The target was 50S ribosomal protein L29 from Bacillaceae: MIYYLFNEKERVQLEDLLCHELIEVRALLDKAEIVGRSDMSKFRALKEKRELLLCLFYKISNNKEERLDL

The starting antibody Fv, with its heavy chain (HC) and light chain (LC) each numbered sequentially, was: VH: EVQLVQSGAEVKKPGASVKVSCKASGYTLTSNDIHWVRQAPGQGLEWIGGILYVVIFIKYRRKFQGRVTMTADTSTSTVYMELSSLRSEDTAVYYCTREYSTPEIRKLDYWGQGTLVTVSS VL: DVQVTQSPSSLSASVGDRVTITCRSSQSLDGGPGPPSLSWYLHKPGKAPQLLIYGASSRASGVPDRFSGSGSGTDFTLTISSLQPEDFATYYCLQDYPLSKTFGQGTKVEIK

Folding the sequences together gives this model.
């Protein structure tokens, strides 16, 4: 287990980077739906990437009150 | 095609709570982030917070943290904003608005009609 | 938090005038991929805000050619090339970052 300390400026920058990646992954998932489900392994890989990025976002955000219950 | 229809005007006493609804139609609610913005009489537009589906997260402006709760009911395509411990300063028109966002584009493209909340003794 | 300041707070102009409104942010809005995270809105009493410009310079659908936006970094401008009677309104810039939004204080445009 590796730990890093981030100041607030670094934490905000990481949030920004993760959010931009999540916007891009959402756009790629939307394109996959338009083409259909003919490439399920690519679609699954994008979903797994999304879950990893969300996990990272939650770790750096560290604010439980801001999490959406789906 | 896209529409955001808000609940009607409310009159509240100081210390009470108000819950404003925003029903979305013409798109899938969870495809876009939803924000709440208000304007008090004689004042500018003020962002309150948003339900950020892109990160599955709810973000509040720091000023409102602890007094505002935003929720969504995807089965009815409706989002809610509840503001508690109301003060006269909370008298405003409250808007819901949809964010359209791609890597290249960010815009608040559709707005609800507004809900007047009046807080008076 | 990003601060966003508009100038002027209000102005009076005649039909046909060129109007310029500026917006300055406390930090650069160019940091991510794509256009700057800055947009412009028009707001009339009793109506919902209306998007004019997004990405600093892109006109929204249905917005007349007389509206244009420019700028980068911390300094942005909305220009109305030939003011029309229907342009009487309050104009807001918005730092429209995905995780947080900050409106400028507004510029009220009054027609003489």
């Amino acid at each position: 287990m590796i730990y890093y300390l981030f100041n607030e400026k670094e934490r905000v920058q990481l949030e920004d980077l993760l959010c931009h990646e999540l916007i891009e992954v959402r756009a790629l998932l939307d394109k996959a739906e338009i083409v259909g489900r003919s490439d399920m392994s690519k679609f699954r890989a994008l979903k797994e990437k999304r879950e990893l990025l969300l996990c990272l976002f939650y770790k750096i955000s560290n604010n439980k009150e801001e999490r959406l219950d789906l | 095609e896209v529409q955001l229809v808000q609940s009607g005007a409310e009159v509240k006493k100081p210390g009470a709570s108000v819950k404003v609804s925003c029903k979305a139609s013409g798109y899938t609610l969870t495809s876009n982030d939803i924000h709440w913005v208000r304007q008090a009489p004689g004042q500018g537009l003020e962002w309150i917070g948003g339900i950020l589906y892109v990160v599955i997260f709810i973000k509040y402006r720091r000023k409102f943290q602890g007094r505002v709760t935003m929720t969504a009911d995807t089965s009815t395509s409706t989002v809610y904003m509840e503001l508690s411990s109301l003060r006269s300063e909370d008298t405003a028109v409250y808007y819901c608005t949809r964010e359209y966002s791609t890597p290249e584009i960010r815009k608040l493209d559709y707005w609800g009609q507004g809900t007047l909340v009046t807080v008076s003794s | 938090d990003v601060q966003v300041t508009q100038s002027p707070s209000s102005l009076s102009a005649s039909v046909g005038d060129r109007v310029t409104i500026t917006c300055r942010s406390s930090q650069s809005l160019d940091g991510g991929p794509g256009p700057p995270s800055l947009s412009w809105y028009l707001h009339k009493p009793g109506k919902a805000p209306q998007l004019l410009i997004y990405g600093a310079s892109s006109r929204a659908s249905g917005v007349p050619d007389r509206f244009s936006g420019s700028g980068s970094g911390t300094d942005f401008t909305l220009t109305i090339s030939s003011l029309q009677p229907e342009d009487f309104a309050t104009y807001y810039c918005l730092q429209d970052y995905p995780l947080s939004k900050t409106f400028g204080q507004g510029t009220k445009v009054e027609i003489k």

Every structure and outcome described here came from a model's prediction, and none was measured in an experiment.

In the first step, HC S101R appeared to leave predicted binding unaffected. HC Ser101, in CDR-H3, had only grazed target Ile23 and Arg26, whereas the arginine rested against Ile23. Elsewhere, LC Pro98 traded target Cys19 and Ile23 for Val12 and Asp16, and HC Tyr53 reached target Leu70. Gains and losses may have cancelled out. The starting design remained the template, the best design so far and the base for each new swap.

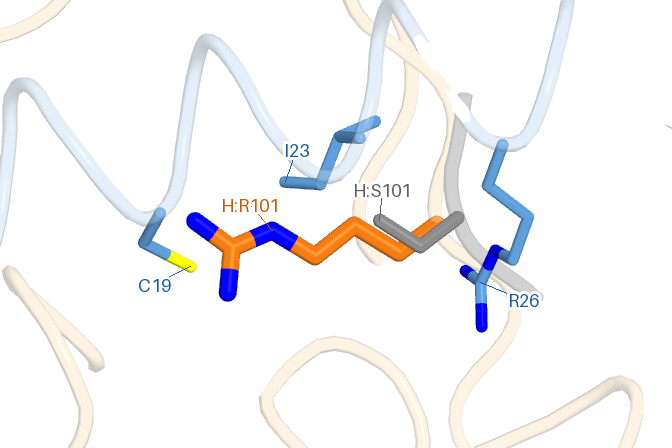
HC S101R near target Cys19, Ile23 and Arg26, with the old side chain in gray, the new one in orange and target residues in blue. Dashes in these pictures mark polar contacts in a single prediction; some don't hold up in repeat predictions, and the text doesn't count them.

According to the model, LC Y97I likely had no effect on binding. The tyrosine, in CDR-L3, had made no stable contact with the target, and isoleucine merely brushed target Asp16, a carboxylate to which a hydrocarbon offers little. The swap was not kept.

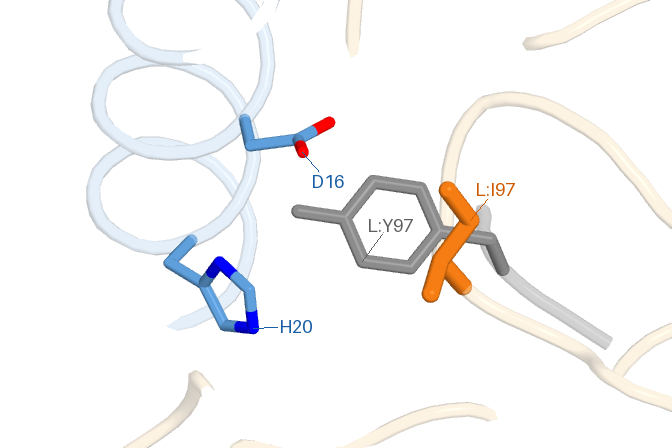
LC Y97I beside target Asp16 and His20.

At the same position, LC Y97K improved predicted affinity for the target. Lysine formed a salt bridge with target Asp16, where tyrosine had found no lasting partner. Since isoleucine had changed little, the benefit probably came from placing a positive charge near the acid, and not simply from removing the ring. This design became the template.

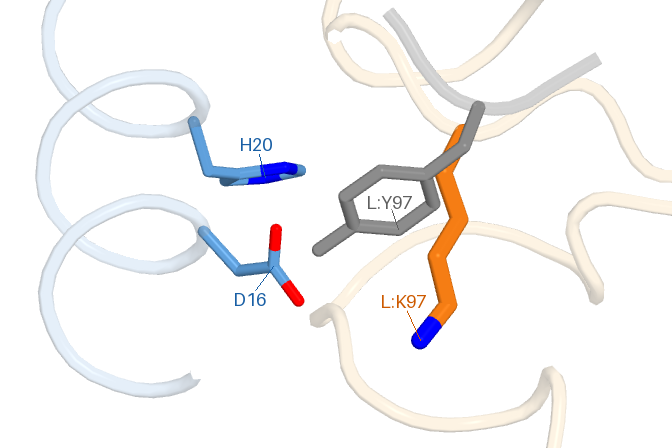
LC Y97K beside target Asp16 and His20.

In the presence of HC V55W, modelled binding appeared sharply diminished. The valine, in CDR-H2, had nestled against target Cys19 and Phe57, with a backbone hydrogen bond to target Tyr58. The tryptophan variant could not be placed reliably, so its contacts were unknown. An indole may simply have been too large for the space, and valine stayed.

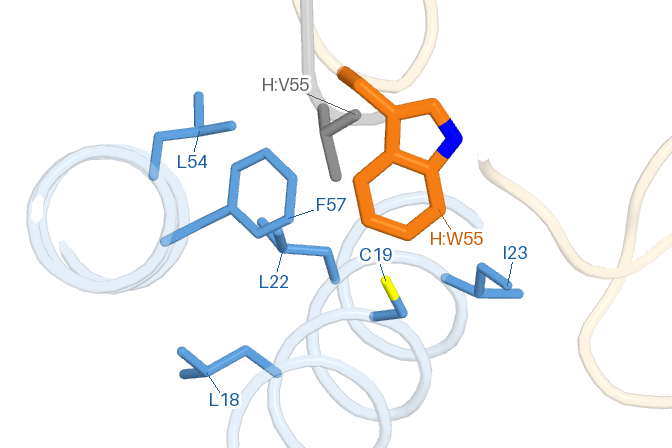
HC V55W among target Leu18, Cys19, Leu22, Ile23, Leu54 and Phe57.

From what the model said, LC L99T likely made no difference to binding. The CDR-L3 leucine had lain against target Glu15, Cys19 and Phe57, and threonine held on to Cys19 and Phe57, which was perhaps enough. HC Pro103 picked up target Ala27, while HC Ser31 lost its backbone hydrogen bond to target Arg26. The template kept its leucine.

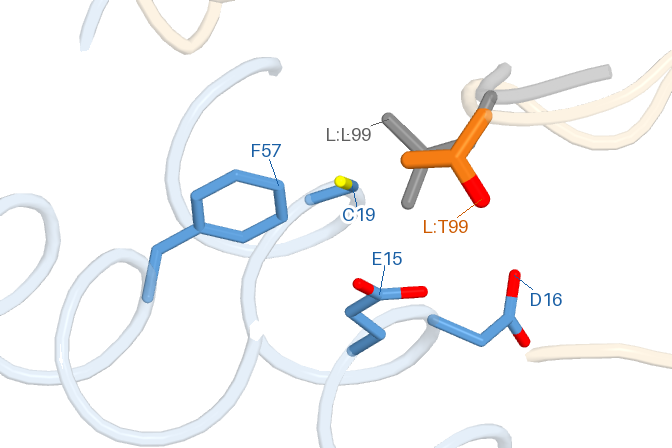
LC L99T with target Glu15, Asp16, Cys19 and Phe57.

The swap LC G32L left computed affinity about as it was. This CDR-L1 glycine had no persistent contact, whereas leucine spread across target Asp16, Leu17 and His20. The contacts did not explain why the added packing brought no benefit, and the swap was dropped.

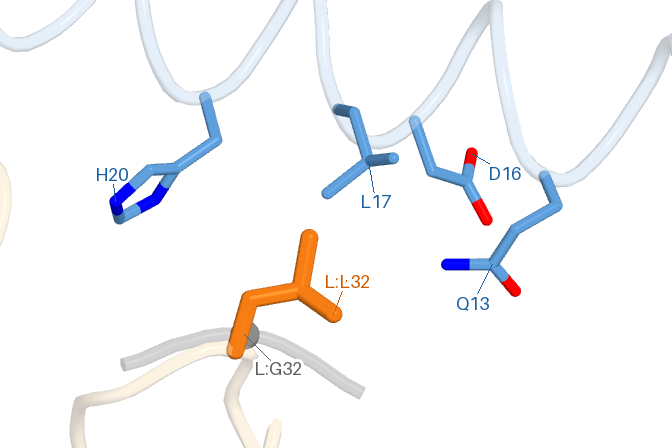
LC G32L near target Gln13, Asp16, Leu17 and His20.

With HC P103L in place, predicted binding appeared diminished. The CDR-H3 proline had sat on Ile23 and Glu24 of a target helix. Leucine retained Glu24 but exchanged Ile23 for His20. Losing that hydrophobic partner, or the ring that restrained the loop's backbone, could have accounted for the decline. Proline was retained.

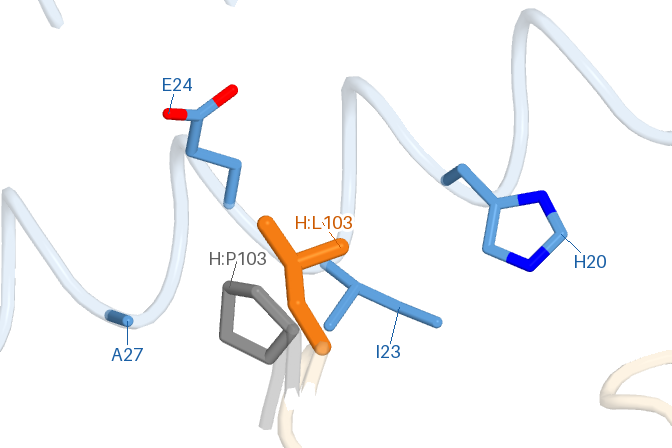
HC P103L with target His20, Ile23, Glu24 and Ala27.

The model suggested that LC K97R+L99H likely had no net effect on binding. Arginine preserved the salt bridge to target Asp16, leaned on that residue and added a hydrogen bond to target Gln13. Histidine touched target Glu15 and Cys19 as leucine had, but met Asp16 in place of Phe57.

Farther away, HC Lys59 formed a salt bridge with target Glu15, HC Arg106 hydrogen-bonded to target His20, and HC Pro103 reached target Ala27. HC Ser31 let go of target Arg26, and HC Val55 of target Cys19. The polar gains may have offset lost hydrophobic packing, but neither swap was tested alone. The template was unchanged.

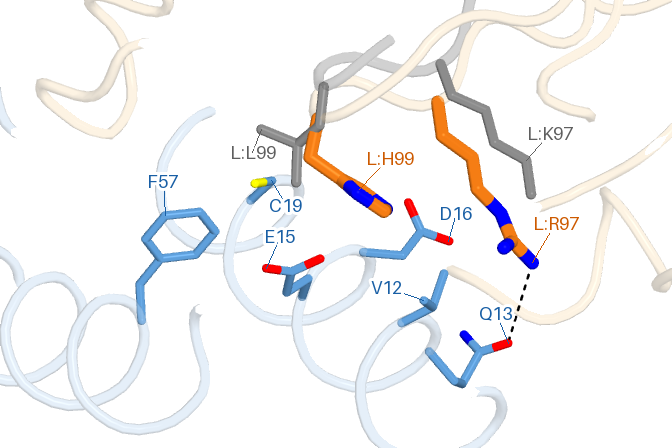
LC K97R+L99H with target Gln13, Glu15, Asp16, Cys19 and Phe57.

As for HC I58H, it left predicted affinity essentially level. The CDR-H2 isoleucine had paired backbone to backbone with target Glu66 and packed against target Leu68, while histidine only skimmed Glu66. HC Pro103 again gained target Ala27, and HC Ser31 again lost its bond to target Arg26. The contacts gave no clear reason why these losses were tolerated, and the swap was set aside.

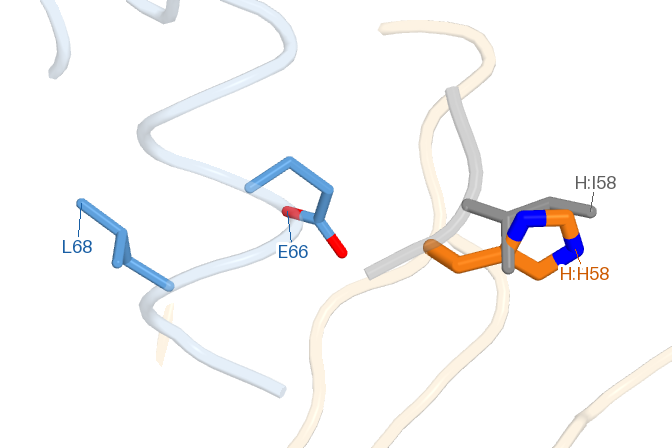
HC I58H beside target Glu66 and Leu68.

In the presence of HC V54I, computed binding appeared enhanced. The CDR-H2 valine had contacted target Leu22, Ile23 and Arg26. Isoleucine, larger by one carbon, kept these and extended to target Cys19, which HC Val55 gave up. HC Pro103 also gained target Ala27. The larger side chain probably filled this mostly hydrophobic face of the helix more completely, and the swap joined LC Y97K in the template.

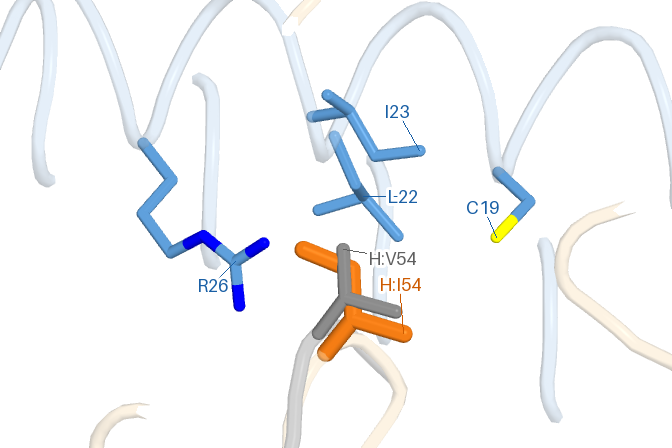
HC V54I with target Cys19, Leu22, Ile23 and Arg26.

By the model's account, HC T102I likely did not alter binding. Threonine and isoleucine alike made only glancing contact with target Ile23, so this CDR-H3 position seemed poorly placed to use extra hydrophobic surface. Neighboring HC Pro103 slipped off target Ala27. The swap was not carried forward.

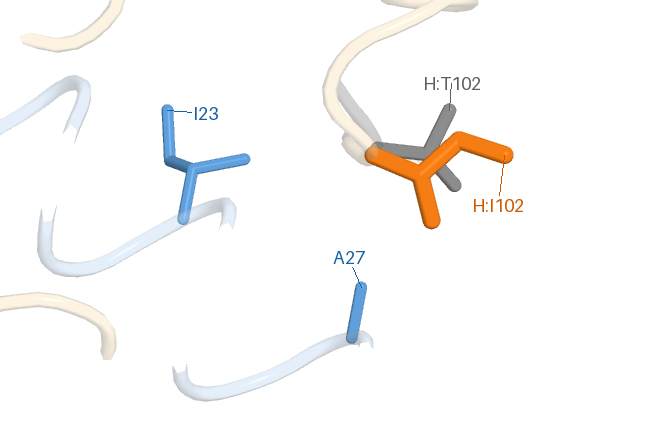
HC T102I near target Ile23 and Ala27.

The next step, HC V55L, weakened predicted affinity. In this template the valine packed only against target Phe57. Leucine added target Cys19 and Leu22 and kept the backbone hydrogen bond to target Tyr58. However, HC Ile54 lost target Cys19, and HC Ser101 lost a backbone hydrogen bond that it had been making to target Arg26. Together with the tryptophan result, this suggested that extra bulk here disturbed the surrounding fit. Valine stayed.

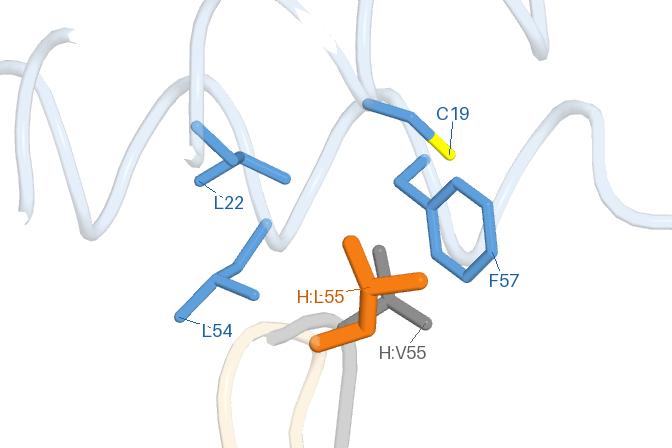
HC V55L among target Cys19, Leu22, Leu54 and Phe57.

With HC I54Q+P103W, modelled binding appeared greatly diminished. In the template, HC Ile54 had covered target Cys19, Leu22, Ile23 and Arg26, and HC Pro103 had covered target Ile23, Glu24 and Ala27. The variant yielded no trustworthy bound arrangement. A polar amide on a hydrophobic patch and a bulky ring in place of proline were both plausible causes, but their effects could not be separated. Neither was kept.

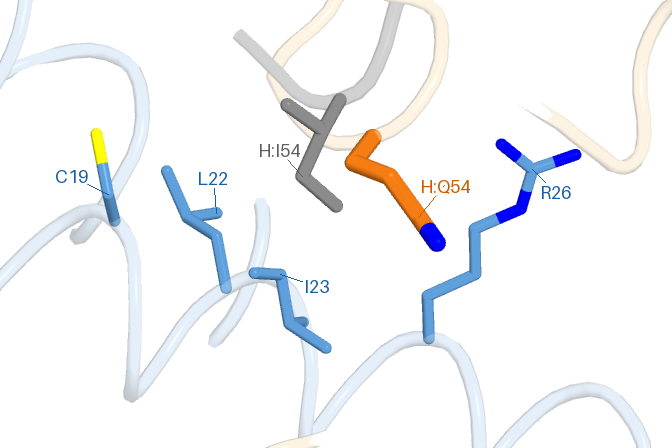
HC I54Q with target Cys19, Leu22, Ile23 and Arg26.

From what the model said, HC I54Q+I56D likely diminished binding by a wide margin. Glutamine replaced the close packing of HC Ile54 with faint contacts to target Leu22, Ile23, Arg26 and Arg50. Aspartate, also in CDR-H2, preserved the backbone hydrogen bonds to target Tyr58 and Leu68 and made a salt bridge with target Arg50, but it forfeited the packing of HC Ile56 against target Leu68 and Leu70.

Target Arg26 gained backbone hydrogen bonds with HC Thr30 and HC Tyr53 while losing the one with HC Ser101, and HC Val55 regained target Cys19. The new polar bonds apparently could not repay the lost hydrophobic burial, although the share of each swap was unknown. The template stood.

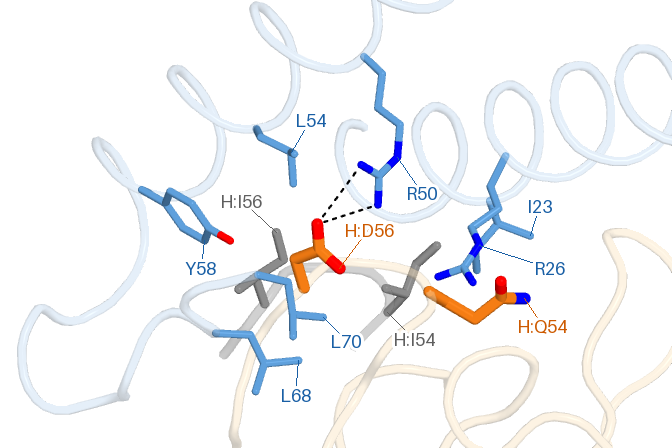
HC I54Q+I56D with target Ile23, Arg26, Arg50, Tyr58, Leu68 and Leu70.

The swap LC L99G severely weakened computed affinity. Leucine had packed against target Glu15, Cys19 and Phe57, whereas glycine scarcely reached Cys19. HC Ile54 also lost target Cys19, although HC Phe57 gained target Tyr58 and Glu65. Since threonine had been tolerated, as had histidine in a paired swap, the position seemed to need a side chain able to pack, though not necessarily leucine. Glycine may also have loosened the loop, and it was rejected.

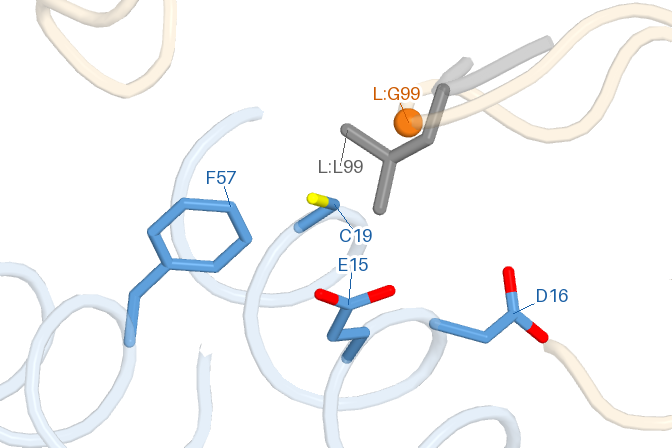
LC L99G with target Glu15, Asp16, Cys19 and Phe57.

In the presence of HC S101P+T102D, predicted binding appeared much diminished. The backbone hydrogen bond between HC Ser101 and target Arg26 gave way to a marginal contact, and aspartate, like threonine, hardly touched target Ile23. HC Ile54 lost target Cys19 and LC Pro98 lost target His20, while HC Phe57 gained target Tyr58. Proline may have distorted CDR-H3, or a charge may have been costly beside a hydrophobic residue. The step could not distinguish these, and both swaps were discarded.

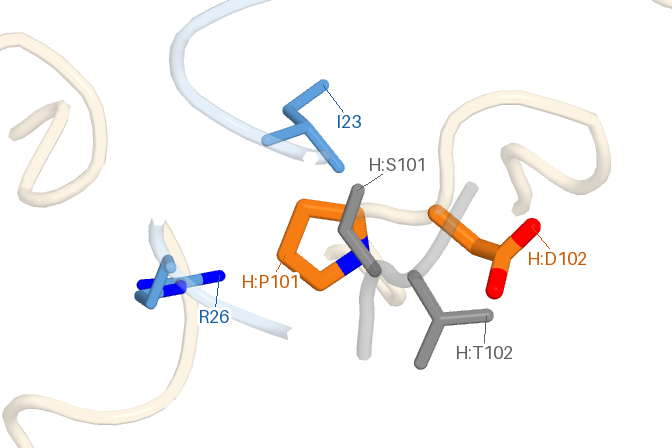
HC S101P+T102D beside target Ile23 and Arg26.

According to the model, HC I54L+I56L likely enhanced binding. HC Leu54 kept target Cys19, Leu22 and Ile23 but released Arg26. HC Leu56 kept target Leu70 and the backbone pairing with target Leu68, shifted its packing from Leu68 to target Leu54, and lost the hydrogen bond to target Tyr58. LC Pro98 also came away from target His20 and Ile23. Given these losses, the contacts alone did not explain the gain. Leucine branches farther from the backbone than isoleucine and may have fitted more comfortably, but neither swap could be credited alone. Both entered the template.

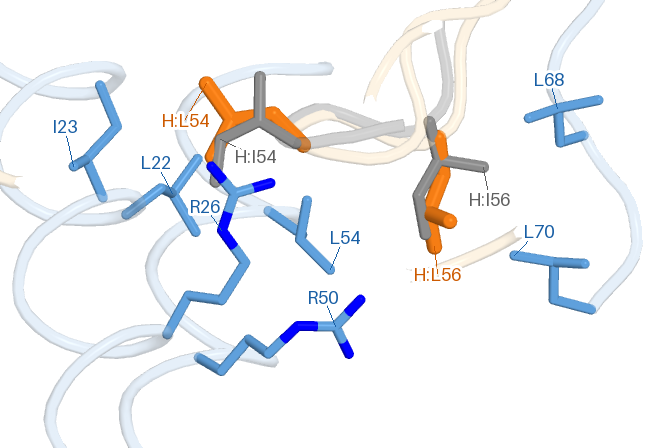
HC I54L+I56L with target Leu22, Ile23, Arg26, Leu54, Leu68 and Leu70.

That design was the best of the series. It differed from the start by HC V54L+I56L and LC Y97K, had a confidently modelled interface, and was predicted to bind far better than the starting Fv. Its sequence was: VH: EVQLVQSGAEVKKPGASVKVSCKASGYTLTSNDIHWVRQAPGQGLEWIGGILYLVLFIKYRRKFQGRVTMTADTSTSTVYMELSSLRSEDTAVYYCTREYSTPEIRKLDYWGQGTLVTVSS VL: DVQVTQSPSSLSASVGDRVTITCRSSQSLDGGPGPPSLSWYLHKPGKAPQLLIYGASSRASGVPDRFSGSGSGTDFTLTISSLQPEDFATYYCLQDKPLSKTFGQGTKVEIK

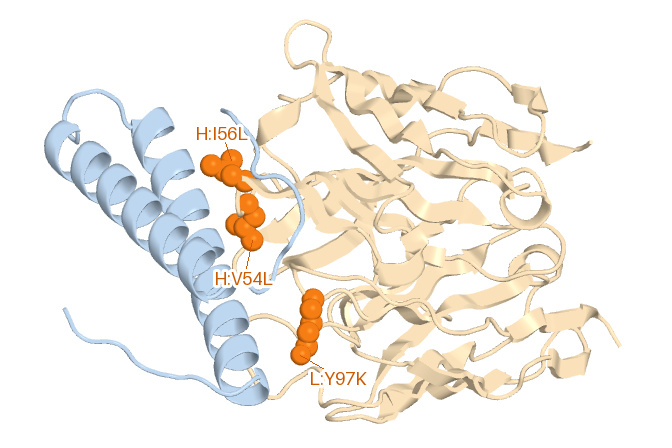
The whole final complex, with the target in pale blue, the binder in pale orange and the side chains that differ from the start as orange spheres.

Overall, the predictions favored a hydrophobic CDR-H2 lying against the target's helices and C-terminal loop. Medium-sized aliphatic side chains suited HC 54, facing target Cys19, Leu22 and Ile23, and HC 56, facing target Leu54 and Leu70, with paired leucines the best combination tried. Between them, HC 55 did best as a small valine against target Phe57. HC Phe57, never varied, packed against target Phe57, Tyr58, Asn63 and Arg67. The backbones of HC 56 and HC 58 paired with target Leu68 and Glu66, although the latter bond appeared dispensable.

Around that core, the predictions favored a positive charge at LC 97 for target Asp16, a side chain at LC 99 large enough to pack against target Cys19, and proline at HC 103 over target Ile23 and Glu24. They were largely indifferent to added hydrophobic bulk at LC 32 and HC 102. They disfavored larger residues at HC 55, leucine at HC 103 and glycine at LC 99, along with HC S101P+T102D and both combinations that put glutamine at HC 54, even the one that gained a salt bridge.